The target was an FeS cluster biogenesis domain-containing protein from Clostridia.

Target sequence: MKVIASREAIEYLKDYLKDKEKNAVRFQLCEVCCGTAEMEMVYDRQKDDDECYELEGIKFVASKDFSFLVGNVYIEKTEHGVDIKKNYNY

Starting nanobody (VHH), numbered sequentially along the chain: DVQLQASGGGSVQAGGSLRLSCVASQNLGLRYLWGWYRQVPGSQRERVALIHREITNYAGSVEGRFTISRDNAKNSIYLQMNNLKPEDSAVYYCRATLKRDYWGQGTQVTVSS

Modelled complex:
């Protein structure tokens, strides 16, 4: 699992997460999604069964049984936060 | 509630083949992550193979010998196990997970030298 992000996405996440208990970005299977979306990002704590990728102090996590689906991810800033722009395994 | 039923285990000699099946009692849809896990007594359960849609992942010890597949029409996954070795002997469990986490009851595979 590798993550790259736009400068704007990194700065948004650093500012948003700095004082949160849920200070990691989790990739997980999308339970309720429209169209062809397979995974989503949520804010969560790092767990013992996670694979972790750190980018400029931001923790990106997925369970070790799911991380093979995440692959290489590109994250961009959106009007209301951040979103996955590209996922190379989907 | 959904139940998973694993079957197809048995005894074979080293170098032999077995095909495991796991059927869900109802359609789980395409979003569930399915897999096979195995456990020998006294050890932790280990991942063997995972499948989500058509994307697969294998433990290094079984890659090239085992193939996971999915039949959505039959609410089933399969594990084709070729070139079996004594170290493959275990109880094999199927799993389907998304929001809920379902486990089968297991099927014994025994590989003799």
């Amino acid at each position: 699992m590798k993550v790259i992000a736009s400068r704007e996405a990194i700065e948004y996440l650093k500012d948003y997460l700095k004082d949160k208990e849920k200070n990691a970005v989790r990739f997980q299977l999308c339970e309720v999604c429209c169209g062809t979306a397979e995974m989503e990002m949520v804010y969560d704590r790092q767990k013992d069964d996670d694979e972790c990728y750190e980018l400029e102090g931001i923790k990106f996590v997925a369970s070790k049984d799911f991380s093979f689906l995440v692959g290489n991810v590109y994250i961009e800033k959106t009007e209301h936060g951040v979103d996955i722009k590209k996922n190379y395994n989907y | 509630d959904v139940q998973l039923q694993a079957s197809g285990g048995g005894s074979v000699q080293a170098g032999g083949s077995l095909r495991l099946s796991c059927v869900a009692s109802q359609n789980l849809g395409l979003r569930y992550l399915w897999g096979w896990y195995r456990q020998v007594p006294g050890s932790q359960r280990e991942r063997v193979a995972l499948i989500h849609r058509e994307i697969t992942n294998y433990a290094g010890s079984v890659e090239g010998r085992f193939t996971i597949s999915r039949d959505n029409a039959k609410n089933s996954i399969y594990l084709q196990m070729n070139n079996l070795k004594p170290e493959d002997s275990a109880v094999y469990y199927c799993r389907a997970t998304l929001k809920r986490d379902y486990w089968g009851q297991g099927t014994q595979v025994t590989v003799s030298s």

All structures and binding effects described here were predicted by computation, and none was measured in the laboratory.

## Mutant 1: K99R

K99R left predicted affinity essentially unchanged relative to the template, the best design so far, which here was the starting nanobody. Binder K99, in CDR3, lay against target E31, and arginine made the same contact. Both side chains are long and positively charged, which probably made them interchangeable beside this glutamate. The template kept K99.

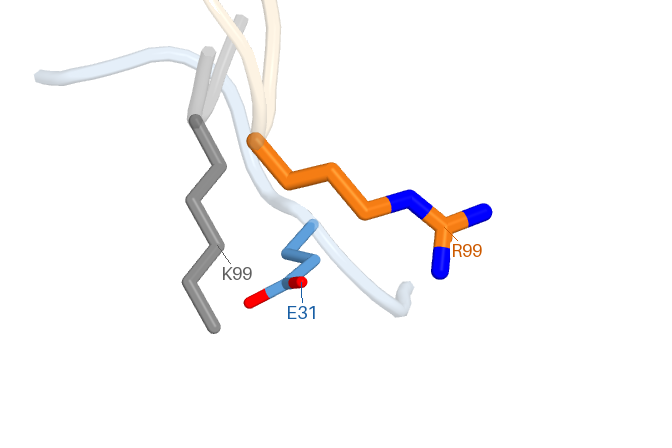
K99R beside target E31, with the old side chain in gray, the new one in orange and target residues in blue. Dashes in these pictures mark polar contacts in a single prediction; the text follows the consensus of the predictions, so the two can differ.

## Mutant 2: I55E

The CDR2 substitution I55E was predicted to be tolerated, ranking about level with the template. Isoleucine had rested on target F68, L69 and Y90, whereas glutamate reached only L69. Binder H52 also lost its hydrogen bond and packing with target Y90. These losses carried no evident cost, suggesting that a hydrophobic residue was not essential at position 55. The substitution was not retained.

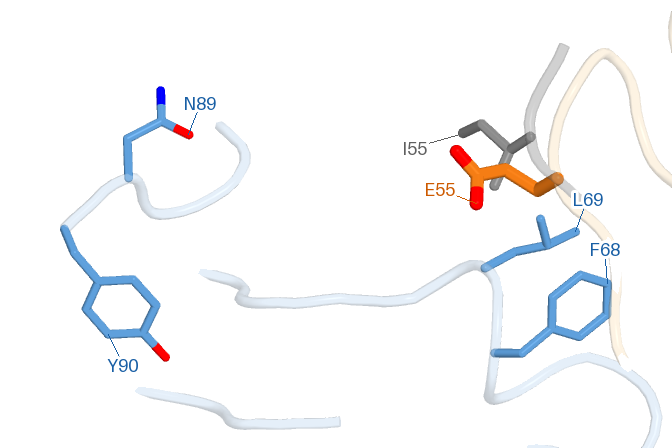
I55E with target F68, L69, N89 and Y90.

## Mutant 3: L98Y

With L98Y, predicted affinity fell sharply. Binder L98, in CDR3, had packed against target L29 and E31, both in a strand, but the mutant could not be placed reliably on the target. Tyrosine is larger and more rigid than leucine and may not have fitted against this surface. Leucine was kept.

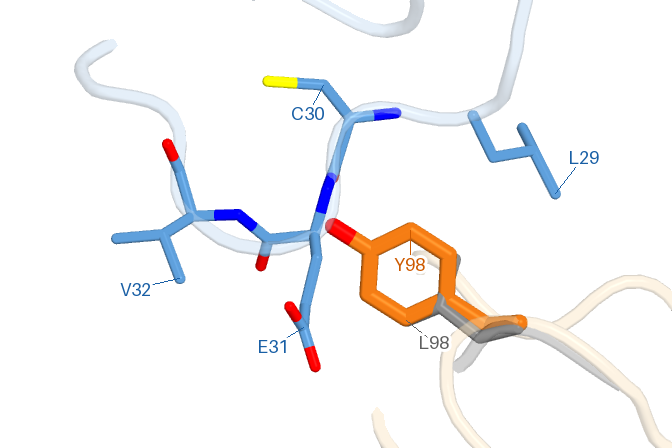
L98Y, overlaid on the template's pose, with target L29, C30, E31 and V32.

## Mutant 4: T97R

T97R ranked lower than the template and was discarded. Binder T97, in CDR3, had only grazed target L29, and the arginine mutant had no well-defined binding mode. So marginal a contact did not explain the decline, although a long, charged side chain could have disturbed the loop carrying binder L98.

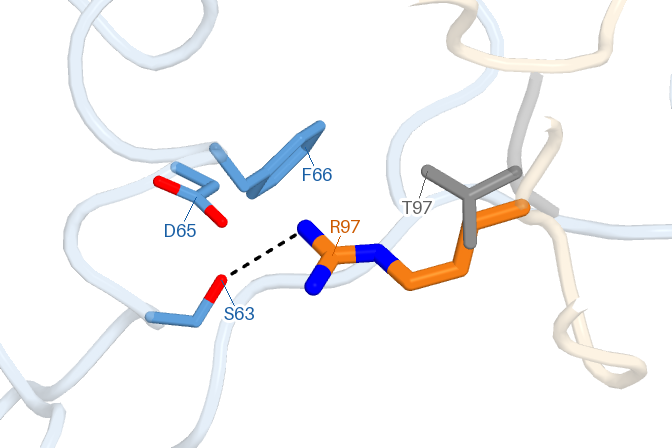
T97R with target S63, D65 and F66.

## Mutant 5: L98H

L98H was expected to reduce affinity, though less severely than L98Y. Where binder L98 had met target L29 and E31, histidine gave no dependable arrangement of the complex. Its flat, polar ring was probably a poor replacement for an aliphatic side chain next to target L29. The template was unchanged.

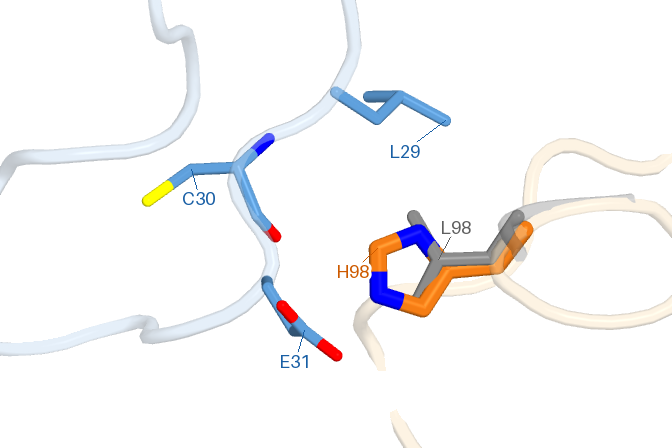
L98H with target L29, C30 and E31.

## Mutant 6: L50Y

The predicted effect of L50Y was strongly negative. Binder L50, in CDR2, had sat against target D65 and the helical residue F68. With tyrosine, the position of the nanobody became uncertain, possibly because the ring could not occupy the space that leucine filled. L50 stayed in the template.

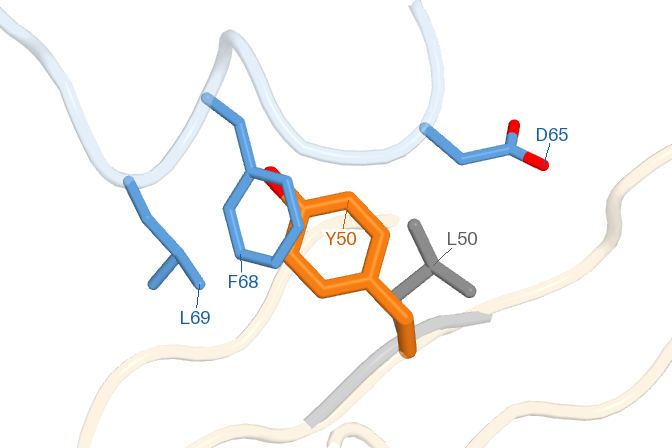
L50Y, superimposed on the template's pose, with target D65, F68 and L69.

## Mutant 7: I55K

I55K was expected to enhance affinity, and this mutant became the template. Like glutamate before it, lysine in this CDR2 position touched target L69 and gave up isoleucine's contacts with F68 and Y90. Unlike glutamate, it left the interaction of binder H52 with target Y90 intact. No new contact accounted for the gain. One possibility was that lysine's methylene chain covered L69 while its positive charge complemented a target rich in acidic residues.

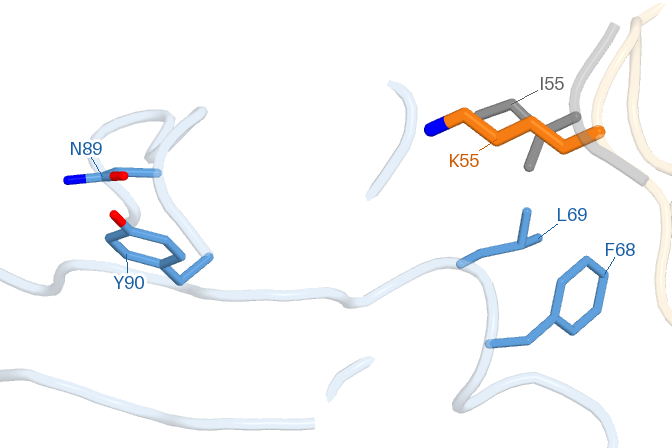
I55K with target F68, L69, N89 and Y90.

## Mutant 8: R31E

Predicted affinity rose with R31E, in CDR1. In the template, binder R31 had formed a hydrogen bond to the backbone of target A37 and a salt bridge with target E38. Glutamate kept a backbone hydrogen bond to A37, gave up the salt bridge and settled against the target strand at G35, T36 and A37.

Other binder residues shifted as well. R53 exchanged its packing and salt bridge with target E38 for a hydrogen bond to the A37 backbone, L98 gained contact with A37, and H52 moved off target L29. A closer fit around A37 appeared to outweigh the lost charge pairs. R31E was carried forward together with I55K.

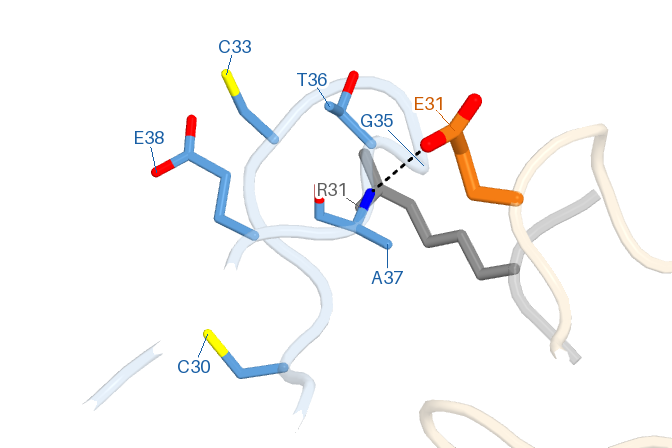
R31E with target C30, C33, G35, T36, A37 and E38.

## Mutant 9: H52D

H52D ranked far below the template and was dropped. Binder H52, in CDR2, had leaned on target L69 and formed a hydrogen bond with target Y90, whereas the mutant yielded no trustworthy model of the complex. Aspartate is shorter, lacks a ring and is costly to bury beside hydrophobic residues, any of which could have contributed.

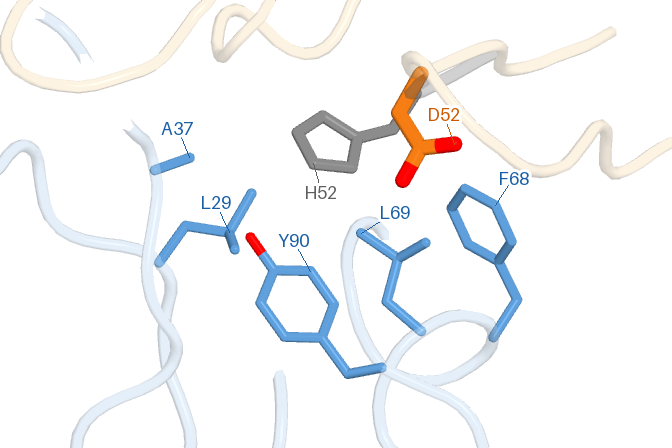
H52D, laid onto the template's pose, with target L29, A37, F68, L69 and Y90.

## Mutant 10: Y32V

Y32V was predicted to be highly damaging. Binder Y32, in CDR1, had made only a glancing contact with target E31, yet the valine mutant had no clear placement on the target. The direct contact did not explain so large an effect. The tyrosine, which was retained, may instead have supported the loop between binder residues 31 and 33.

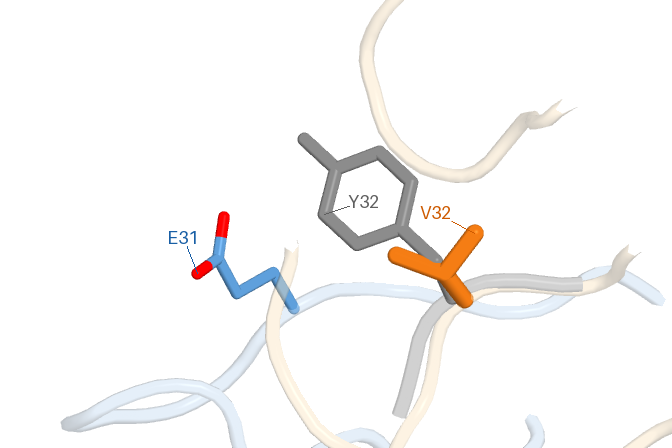
Y32V near target E31.

## Mutant 11: K99D

K99D caused a steep fall in predicted affinity. Binder K99 had lain against target E31, and with aspartate the binding mode was unresolved. Since arginine had been tolerated here, the likely requirement was a long, positive side chain. Aspartate was shorter and would have brought a like charge close to the target glutamate. K99 remained in place.

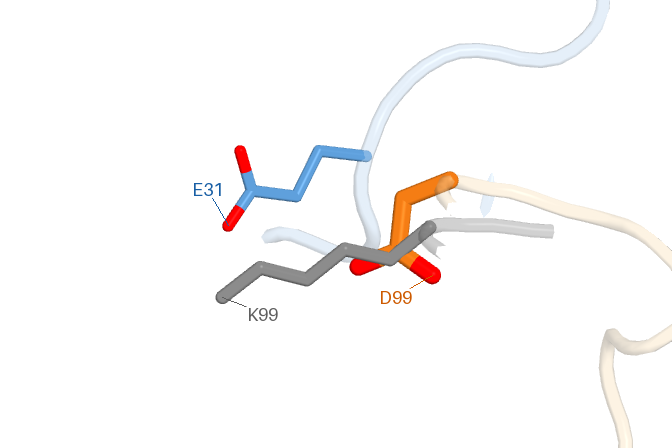
K99D beside target E31.

## Mutant 12: L98Y

L98Y, now made in the template carrying R31E and I55K, again ranked much lower. Binder L98 by then contacted target L29, C30, E31 and A37, and tyrosine once more left the complex poorly defined. The changes in CDR1 and CDR2 had apparently made no room for the ring, and the substitution was rejected.

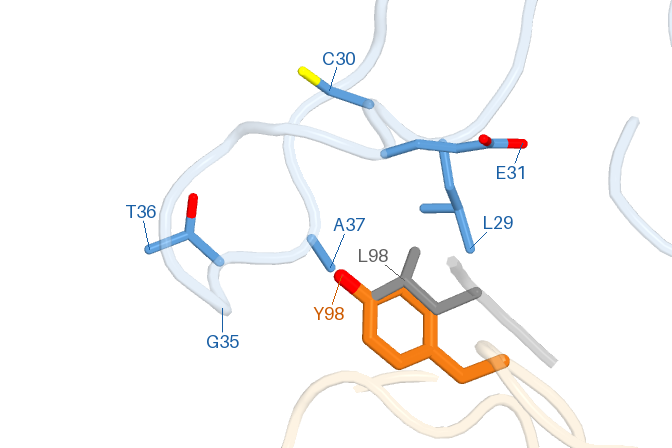
L98Y with target L29, C30, E31, G35, T36 and A37.

## Mutant 13: N57F

The CDR2 substitution N57F was predicted to be advantageous. Both asparagine and phenylalanine packed against target F68, so the partner was the same but the chemistry differed. An aromatic ring probably offered F68 a broader, more hydrophobic surface than the small polar amide had. The gain came despite the loss of a hydrogen bond that binder K55 had made to target N89 in the preceding template. N57F joined R31E and I55K in the new template.

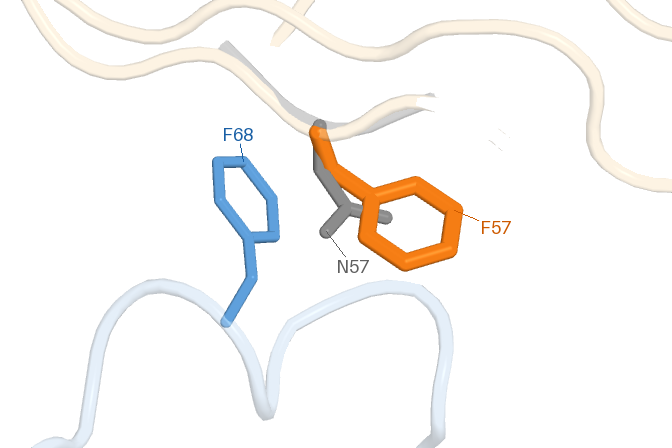
N57F beside target F68.

## Mutant 14: K55E

K55E was expected to reduce affinity greatly, and lysine was kept. Binder K55 had touched target L69 and N89, whereas glutamate touched F68 and L69. Farther away, binder E31 and R53 both lost their hydrogen bonds to the backbone of target A37, suggesting a shift across the interface.

Glutamate had been neutral when it replaced isoleucine in the starting design. Here it displaced the more favorable lysine in a binder that had already gained an acidic residue at position 31, which may have made the added negative charge more costly.

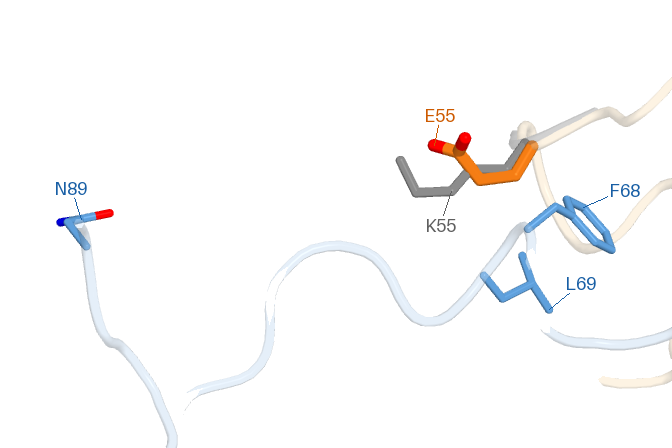
K55E with target F68, L69 and N89.

## Mutant 15: L33N

For L33N, the predicted effect was large and negative. Binder L33, in CDR1, had been part of the group surrounding target F68, along with binder L50 and F57. No reliable complex emerged with asparagine, whose polar amide presumably could not replace the hydrophobic contact with the ring. The template retained leucine.

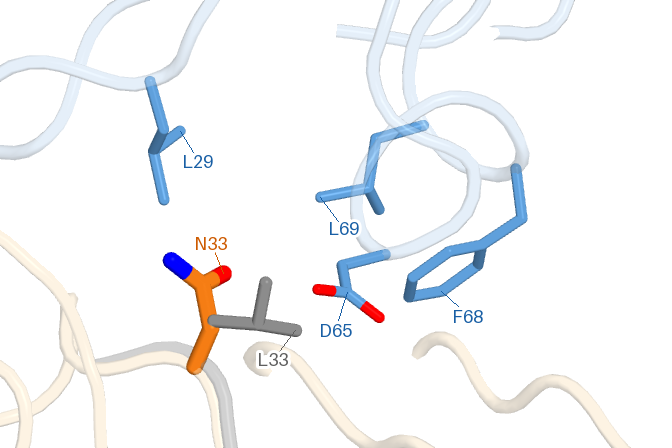
L33N, overlaid on the template's pose, with target L29, D65, F68 and L69.

## Mutant 16: L50V

Predicted affinity dropped markedly with L50V. Binder L50 had packed on target D65 and F68, but the valine mutant's orientation on the target was indeterminate. Valine is hydrophobic but shorter, and may have left a gap. Together with L50Y, this suggested a site that accepted neither a smaller nor a larger side chain. L50V was not adopted.

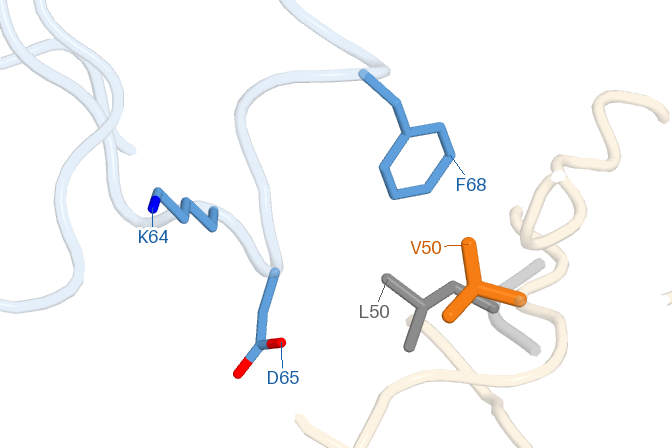
L50V with target K64, D65 and F68.

## Mutant 17: L98F

L98F ranked well below the template and was set aside. Leucine's contacts with target L29, E31 and A37 gave way to an uncertain binding mode. Because phenylalanine lacks tyrosine's hydroxyl and is nonpolar, polarity alone could not explain the pattern at binder position 98. The feature shared by tyrosine, histidine and phenylalanine was a rigid, flat ring, which pointed to a mismatch in shape.

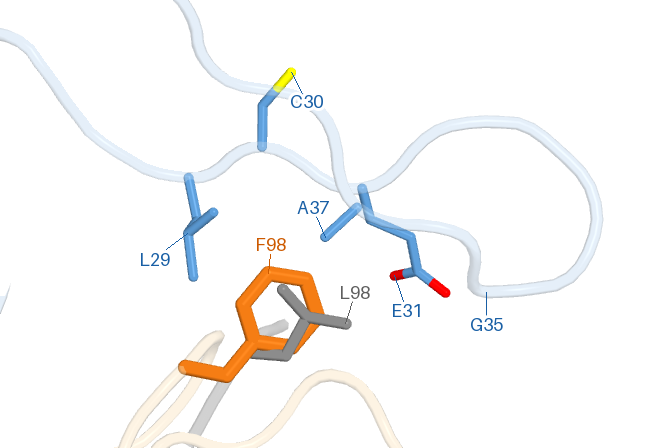
L98F with target L29, C30, E31, G35 and A37.

## Mutant 18: H52I

H52I was predicted to be severely damaging. In this template, binder H52 packed against target L69 and Y90, while the isoleucine mutant could not be positioned with confidence. Both an acidic and a hydrophobic replacement had now ranked far lower, so the site probably favored histidine's particular combination of a flat ring and polar nitrogens. H52 was preserved.

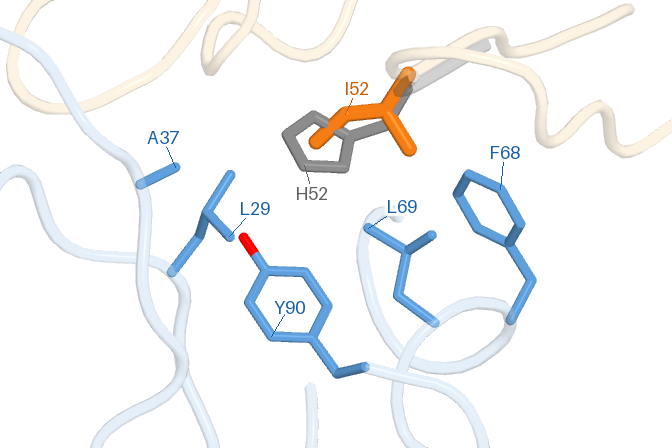
H52I, superimposed on the template's pose, with target L29, A37, F68, L69 and Y90.

## Mutant 19: L50I

With L50I, predicted affinity fell substantially, and the template stood. Binder L50 had contacted target D65 and F68, but its isomer gave no dependable placement. Isoleucine matches leucine in volume and hydrophobic character while branching closer to the backbone. Taken with the tyrosine and valine mutants, this implied that the site depended on leucine's exact shape.

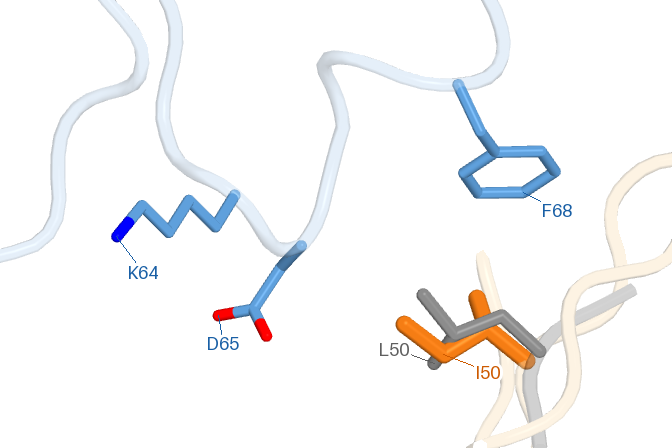
L50I with target K64, D65 and F68.

## Final design and target preferences

The best design overall was mutant 13, which combined R31E, I55K and N57F. It ranked far higher than the starting nanobody, and its predicted interface was of moderate confidence.

Final sequence: DVQLQASGGGSVQAGGSLRLSCVASQNLGLEYLWGWYRQVPGSQRERVALIHREKTFYAGSVEGRFTISRDNAKNSIYLQMNNLKPEDSAVYYCRATLKRDYWGQGTQVTVSS

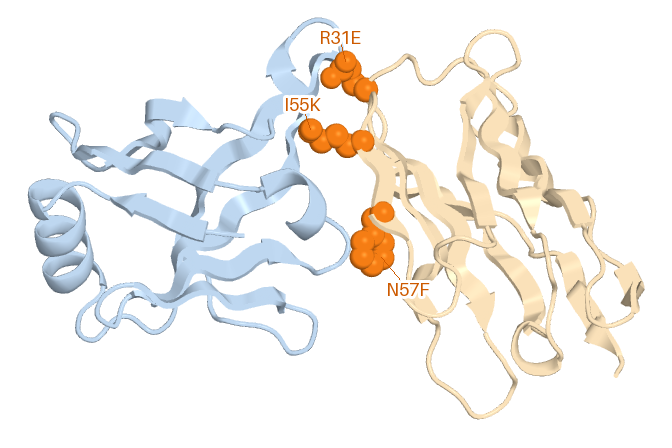
The whole final complex, with the target in pale blue, the binder in pale orange and side chains that differ from the start as orange spheres.

The predictions favored hydrophobic cover for the target's helical F68, supplied by leucines at binder positions 33 and 50 and phenylalanine at 57. Next to it, target L69 and Y90 were best served by histidine at binder position 52. At position 55, near target L69 and N89, lysine was preferred to isoleucine or glutamate.

Along the target's strands, the predictions favored glutamate over arginine at binder position 31, where it joined binder R53 in hydrogen bonding to the backbone of target A37. They also favored leucine at position 98, against target L29, E31 and A37, and a long, positive side chain at 99, beside target E31.

Target D65 anchored a polar part of the modelled interface, with a hydrogen bond from binder framework residue Y37 and salt bridges from framework R47 and CDR3 R95. Binder R47 also paired with target D49 and packed on K64. These binder positions were never varied, so their importance was inferred from contacts alone.

The predictions argued against rings at binder position 98, any of the tested replacements for L50 or H52, a polar amide at 33, aspartate at 99 and glutamate in place of K55. They also disfavored Y32V and T97R, even though the original residues scarcely met the target.